# Tuning a minibinder against a PTS EIIA protein

The target is a PTS EIIA type-2 domain-containing protein.

Target sequence: MIWEKLKVFEKHLPPSRKEALKVILEKIDKEGELEEFLEKEHLFSPSIGKGILLYKKKGGDGILIGTCEKVFDYEPFDTVPPKILVVLFLPDEEKTYISTLSRLFHLMNQSSVREGIMEAKSLEELRQIIKKEEEELFRE

Starting binder: NYKEKIEKLAEAIKKIKNKKDIKKVAKLLKKLLKYVIKNGKDDDELEEDVVDLFIDFKAAAAPVNSDFSKQLQKFLAMDNLEDLLEFIDEIIEQ

The two are predicted to dock like this:
Amino acid sequence: MIWEKLKVFEKHLPPSRKEALKVILEKIDKEGELEEFLEKEHLFSPSIGKGILLYKKKGGDGILIGTCEKVFDYEPFDTVPPKILVVLFLPDEEKTYISTLSRLFHLMNQSSVREGIMEAKSLEELRQIIKKEEEELFRE
Amino acid sequence: NYKEKIEKLAEAIKKIKNKKDIKKVAKLLKKLLKYVIKNGKDDDELEEDVVDLFIDFKAAAAPVNSDFSKQLQKFLAMDNLEDLLEFIDEIIEQ
């Protein structure tokens, strides 16, 4: 479940996406992995639209979410200013990798989820918002 | 070489401006998938790049053809490259 994988929620990230990544990765002592996340930006957009930047890699199992009061320094295809940063560590198992991405995208498509991320005050508050939405979307 | 094919397709995605560009990119992606299935099994980096190409394609297509972009998200329900190939082939037929 996505809500169980939430490890970090960090508000007030700097608008520099590289500095924001460094700040949020420091919360789990992984700032040394910054370059691995940035290497793919040469080819692939971190923007998935709707105000979200997504960085992901294999190795681990956890989700870091942060917000910026301003706008992150990336020009998205859909012109919605990015204010949400998601860092996703994915298990090496292919079925879990794909299913995790699928659940994340369905959740982030919900405006209530995106608004909840911007409004939540703590990791536990965000976990409860995501838990409710995930249970409603994926009953069974 | 997969890297050159992936780079070329990623650049084509960045240049999408109309529905003809979408169809062109979808056909290029189909060709890439056929090549990868034939020649590139067991490369985890390649699979990640294919997923990233679909994610970028969906994002770039959204302002041009919202319905197509929504349909593209179904790629995340596919468990393997062969299913992805069948999926993109069906979308081209529309």

Every structure and outcome here is computationally predicted, not measured.

## Trial 1

I6W: good idea or bad idea for binding?

Prediction: Bad idea; modelled binding drops sharply.

In the binder's first helix, Ile6 rests against target Phe44. With tryptophan, no reliable binding arrangement emerges, perhaps because its double ring is too bulky. The starting design remains the current lead.

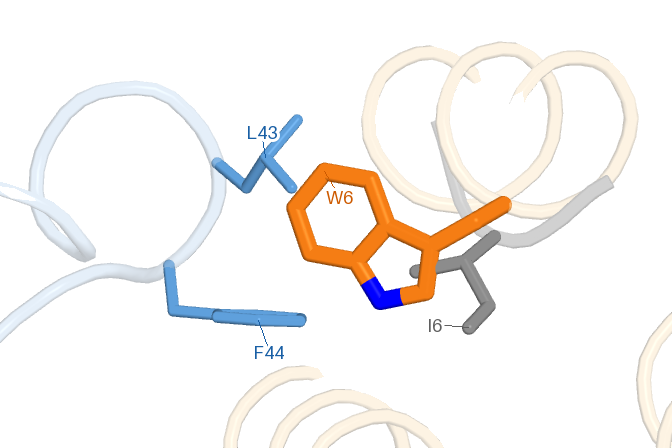
I6W overlaid on the earlier pose, with the old side chain gray, the new one orange, and target Leu43 and Phe44 blue. Dashes in these pictures mark polar contacts in a single prediction; a bond that most other predictions lack is treated as absent in the text.

## Trial 2

Is D49E predicted to improve on the current lead?

Prediction: No, a large step backward.

Binder Asp49, in helix 3, forms a salt bridge with target Lys40 and touches Phe44. Glutamate keeps the charge, yet docking becomes uncertain, suggesting that side-chain length matters here.

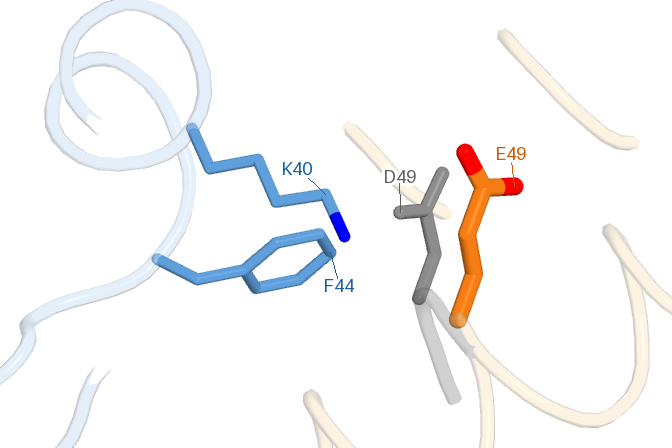
D49E beside target Lys40 and Phe44.

## Trial 3

Does the E48W, D49I and L76F variant outperform the current lead?

Prediction: No, it underperforms badly.

Binder Trp48 and Ile49 still touch the target, and Phe76 reaches target His106. But binder positions 48, 49 and 52 all lose their salt bridges to target Lys40, a likely cost that hydrophobic contacts fail to repay.

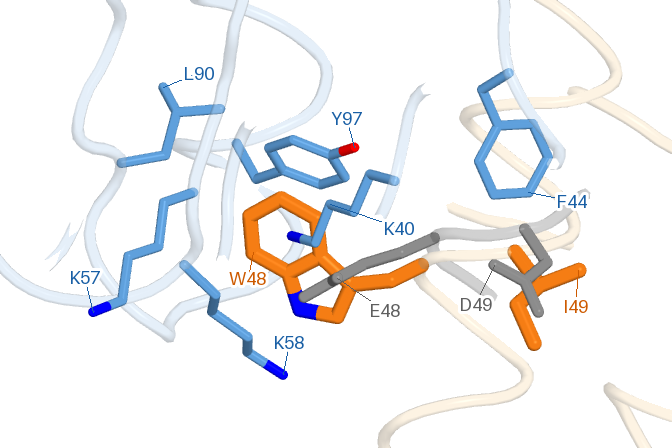
E48W and D49I among target Lys40, Phe44, Lys58 and Tyr97.

## Trial 4

E47D, L53Y and I55Q: a good move or a bad one?

Prediction: Bad; expected binding falls steeply.

Binder Leu53 and Ile55 normally cover target Phe44 and Phe105, while Glu47 sits near target Glu94. The variant cannot be placed confidently. Bulk at 53 or polarity at 55 may disturb the hydrophobic fit.

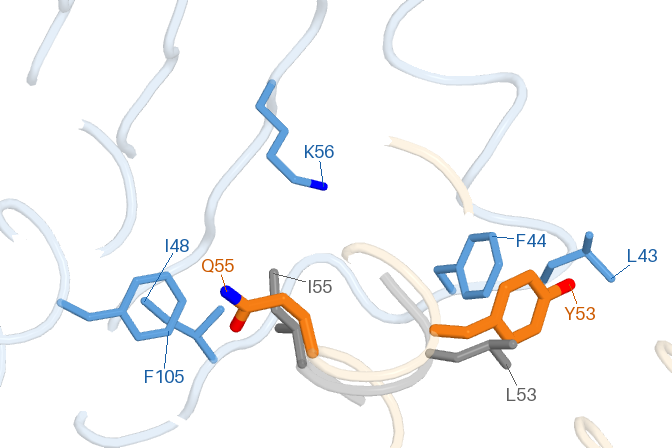
I55Q and L53Y overlaid on the earlier pose, near target Phe44 and Phe105.

## Trial 5

Would L76D be an improvement on the current lead?

Prediction: Yes, an improvement.

In binder helix 4, Leu76 lies against target Leu101, Ser102 and Phe105. Aspartate gives up Leu101 but reaches His106 and hydrogen-bonds to Asn109, with a backbone hydrogen bond to Ser102. This partly polar patch seems to reward hydrogen bonding. L76D is carried forward.

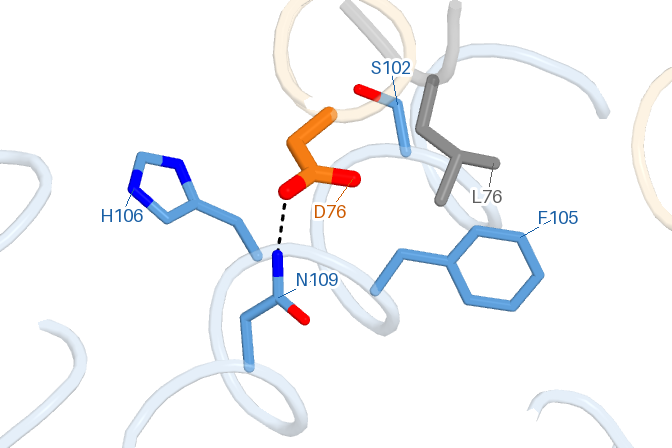
L76D near target Ser102, Phe105, His106 and Asn109, with the old binder overlaid on the new pose.

## Trial 6

Do E47A, E48M and L53Y together beat the current lead?

Prediction: No, they fall far short.

No dependable complex emerges. Methionine cannot replace binder Glu48's salt bridges to target Lys40 and Lys58, though trimming position 47 or enlarging 53 could also contribute.

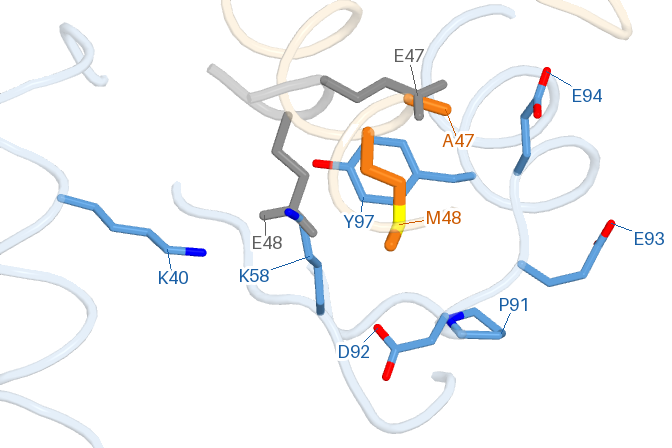
E48M and E47A near target Lys40, Lys58, Glu94 and Tyr97.

## Trial 7

E47V, D52Y and A77L: good or bad for binding?

Prediction: Bad; computed binding drops.

Binder Tyr52 touches target Lys40 and Lys56 without the salt bridges aspartate made, which plausibly explains the loss. Binder Val47 has no lasting contact, and position 77 still only grazes target Ser102.

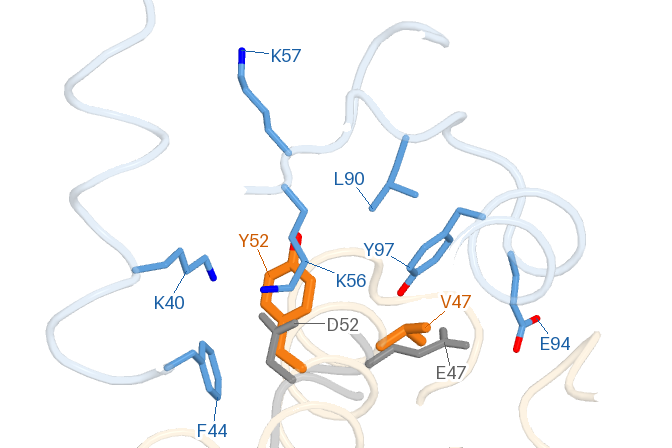
D52Y and E47V with target Lys40, Phe44, Lys56 and Glu94.

## Trial 8

Should we expect E7Q, V51I and D79N to improve on the current lead?

Prediction: No, a major setback.

In the current lead, Glu7 touches target Leu43, Val51 meets target Tyr97 and Ile98, and Asp79 is peripheral. These modest substitutions leave the docking uncertain, and the contacts do not reveal why.

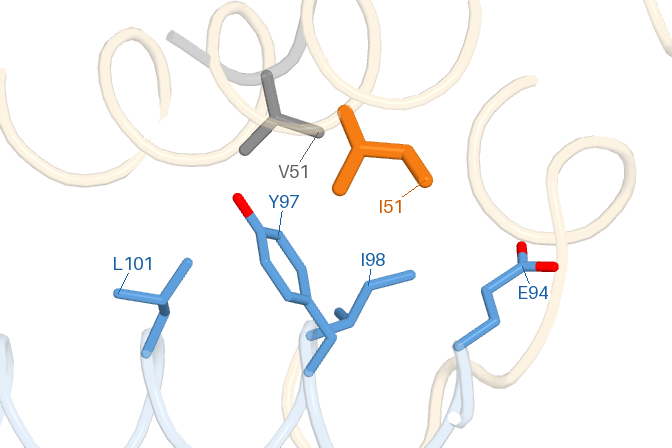
V51I beside target Tyr97, Ile98 and Leu101.

## Trial 9

Is it fair to say that E7D, E48I and I55A outperform the current lead?

Prediction: No, they do far worse.

The binder finds no convincing placement. Ile48 cannot form salt bridges, Ala55 offers less surface to target Phe105, and Asp7 has less reach toward target Leu43. Any of these could matter.

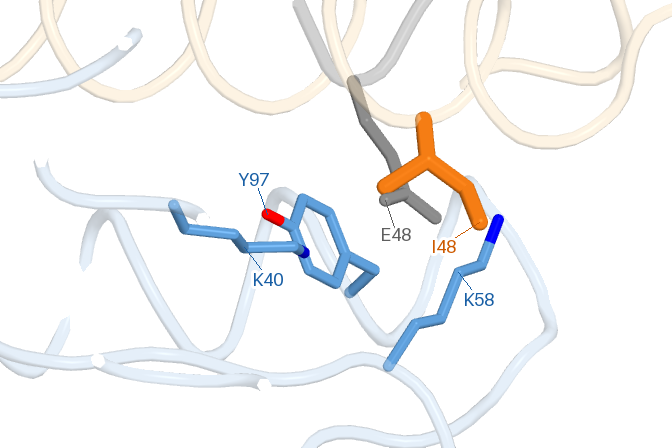
E48I near target Lys40, Lys58 and Tyr97.

## Trial 10

E47K: good idea or bad idea?

Prediction: Neither, really. Modelled binding holds steady.

Binder Glu47 sits near target Glu94, and lysine turns that like-charge pairing into a salt bridge. The contacts do not explain why this brings no clear gain. The current lead keeps Glu47.

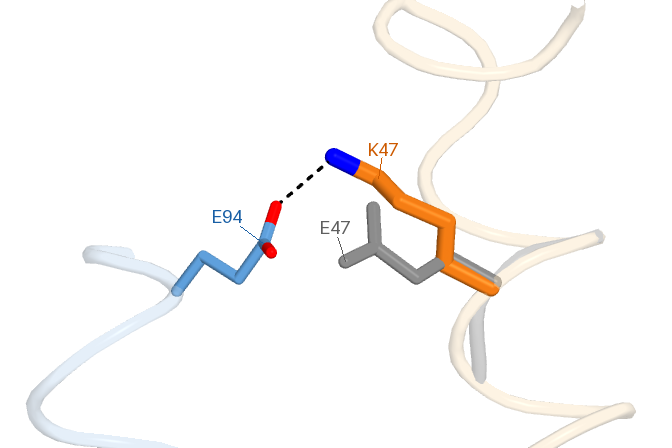
E47K beside target Glu94.

## Trial 11

Is K58F predicted to improve on the current lead?

Prediction: No, a step backward.

Binder Lys58, in helix 3, only brushes target Asn109. Phenylalanine settles against target Phe105, but binder Asp76 loses its contact there, and others disappear too. The new ring may compete with existing packing.

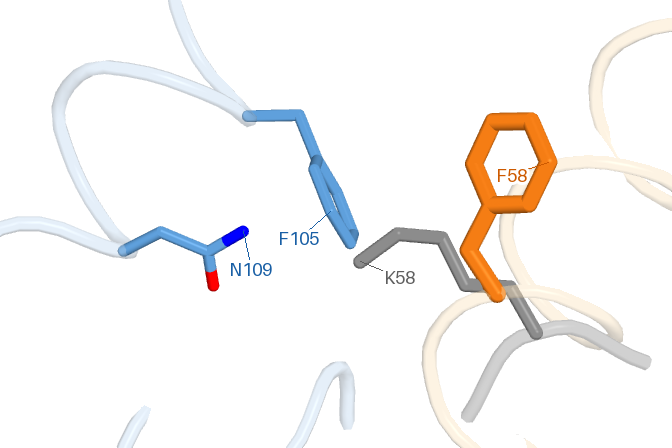
K58F with target Phe105 and Asn109.

## Trial 12

Does the E48D, D76Y and D79K variant outperform the current lead?

Prediction: Yes, it comes out ahead.

Binder Asp48 keeps the salt bridge to target Lys40, switches its other from Lys58 to Lys56, and hydrogen-bonds to Tyr97. Binder Tyr76 preserves the hydrogen bonds to target Ser102 and Asn109 while lying against Phe105, His106 and Asn109. In a binder loop, Lys79 meets target Lys95. No single mutation can claim the credit, and all three are kept.

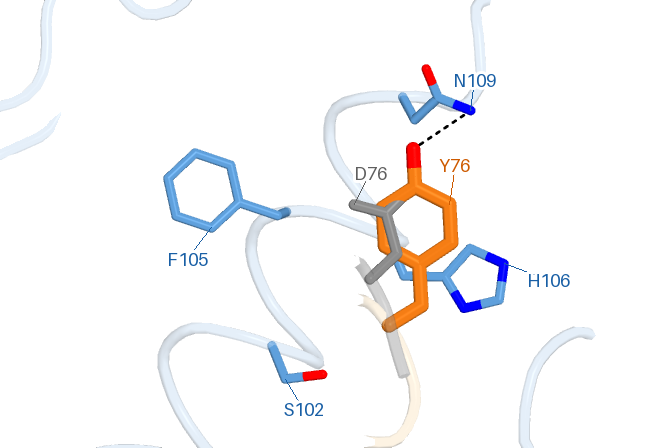
D76Y among target Ser102, Phe105, His106 and Asn109.

## Trial 13

D44K, A62E and P63K: a good move or a bad one?

Prediction: Good; predicted affinity rises.

All three sit in binder helix 3. Lys44 touches target Asp92, where the old aspartate placed a like charge, so relieved repulsion may help. Binder position 63 shifts from target Asp78 to Phe77, which binder Glu62 only skims. All three join the current lead.

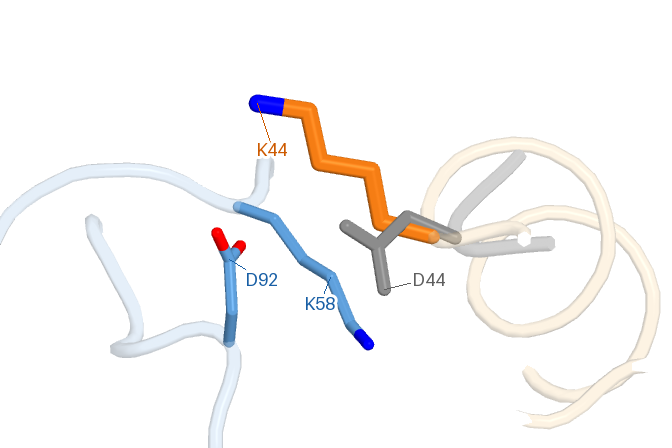
D44K near target Lys58 and Asp92.

## Trial 14

Would D49N, D52V and I55F be an improvement?

Prediction: No, a big step backward.

Neutralizing binder positions 49 and 52 removes their salt bridges, and binder Asp48 also loses its bridge to target Lys40. Binder Phe55 reaches target Leu101 and Ser102, apparently too little compensation for dismantling the acidic cluster.

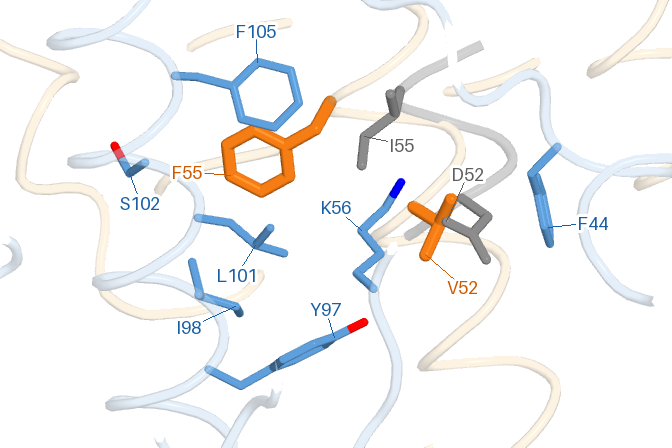
I55F and D52V with target Phe44, Lys56, Leu101 and Phe105.

## Trial 15

Do K58G, A59L and N80D beat the current lead?

Prediction: No, they trail it by a wide margin.

Binder Leu59 gains target Ile48 and Asp80 meets target Lys95, but binder Ile6, Ile55 and Tyr76 each lose an interaction. Glycine might loosen helix 3, or the larger leucine might shift the fit.

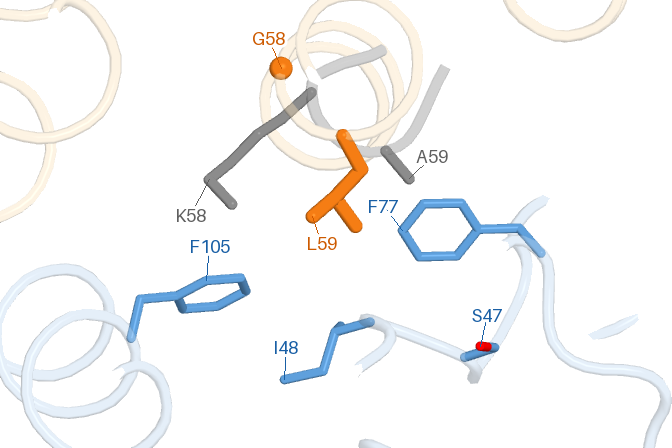
A59L and K58G near target Ile48, Phe77 and Phe105.

## Trial 16

E47V, F75D and K79R: good or bad for binding?

Prediction: Bad; computed binding plunges.

Binder Val47 forfeits a salt bridge to target Lys58. In helix 4, Asp75 loses phenylalanine's hold on target Phe105 and Ser102. Both losses probably matter more than binder position 79, which is marginal before and after.

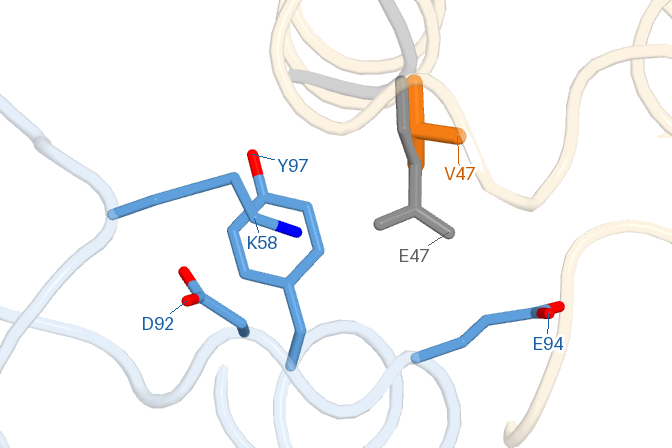
E47V beside target Lys58, Glu94 and Tyr97.

## Trial 17

Are V51N, F75V and L81Y predicted to improve on the current lead?

Prediction: No, a severe setback.

Binder Val51, Phe75 and Leu81 (in helix 5) normally cover target Tyr97, Phe105 and Ile98, respectively. The variant has no trustworthy docking, suggesting that this hydrophobic surface is sensitive to size or polarity.

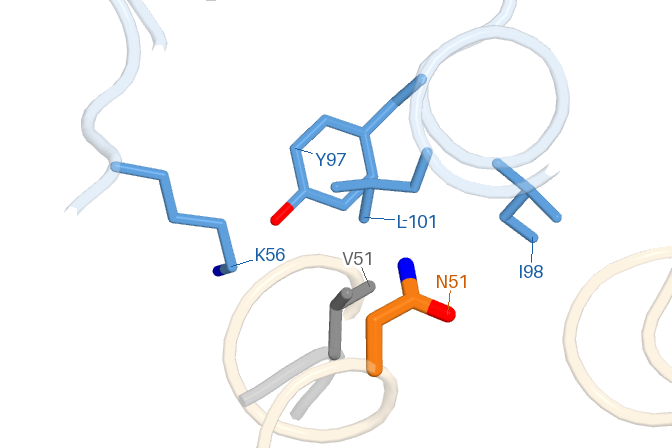
V51N near target Tyr97, Ile98 and Leu101.

## Trial 18

Does the V51L, I55V and E82D variant outperform the current lead?

Prediction: No, it underperforms.

Binder Leu51 adds contact with target Ile98, and Asp82 no longer sits close to target Glu94. The smaller Val55 loses target Lys56, a possible cost, though the contacts give no clear explanation.

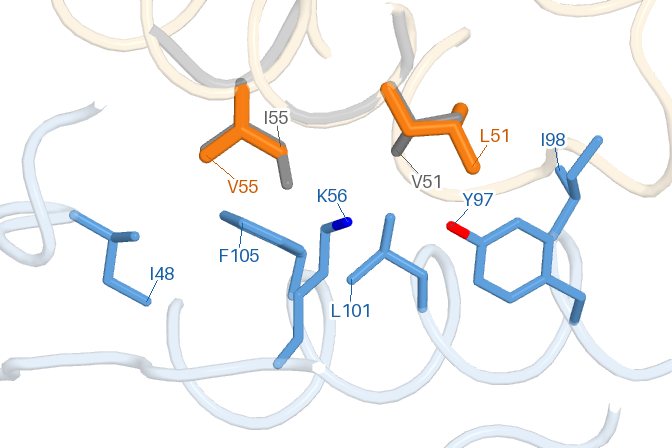
V51L and I55V among target Lys56, Tyr97, Ile98 and Phe105.

## Trial 19

A10G, D56E and K58R: good idea or bad idea?

Prediction: Bad idea; expected binding drops.

Binder Glu56 preserves aspartate's contacts, and Arg58 adds a hydrogen bond to the backbone of target Ile48. However, binder Gly10 loses target Leu43 and binder Ile55 loses target Lys56, which may outweigh the gain.

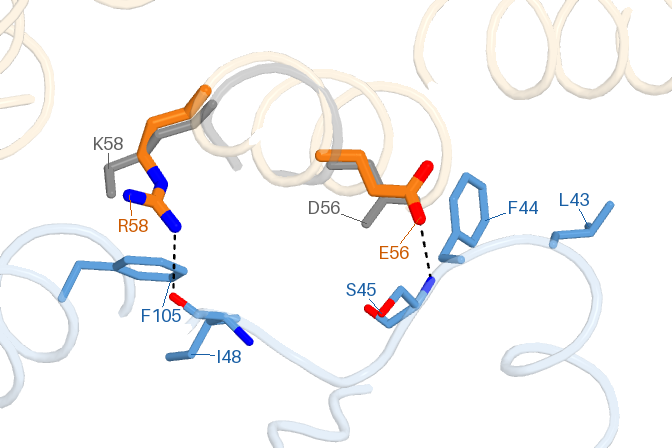
D56E and K58R with target Phe44, Ser45, Ile48 and Phe105.

## What this target wants

The best design comes from trial 13 and is predicted to bind far better than the start, with a confidently modelled interface. It carries D44K, E48D, A62E, P63K, L76Y and D79K.

Final binder: NYKEKIEKLAEAIKKIKNKKDIKKVAKLLKKLLKYVIKNGKDDKELEDDVVDLFIDFKAAAEKVNSDFSKQLQKFYAMKNLEDLLEFIDEIIEQ

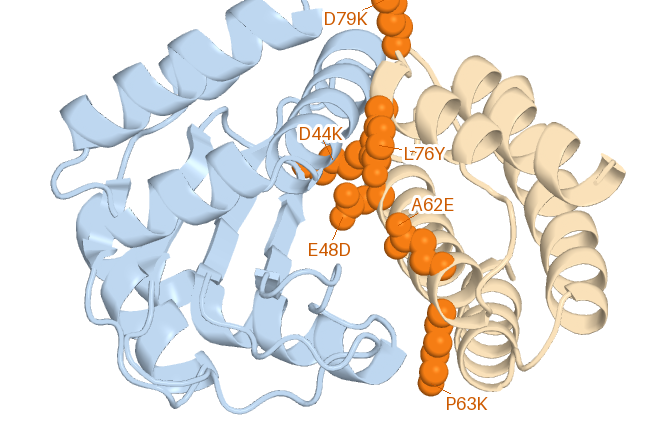
The final complex, with the target pale blue, the binder pale orange and the mutated side chains as orange spheres.

The predictions favor short acidic side chains at binder positions 48, 49 and 52, facing target Lys40 and Lys56. Around them they favor closely fitted hydrophobic residues: Ile6 and Leu53 on target Phe44, Val51 on target Tyr97, Ile55 and Phe75 on target Phe105, and Leu81 on target Ile98.

Binder position 76 appears to suit a side chain that hydrogen-bonds to target Asn109. Lysine at 44 may suit target Asp92, although it was never tested alone.

The predictions argue against neutralizing the acidic cluster, lengthening Asp49, putting tryptophan at position 6, or adding a contact at the expense of several existing ones.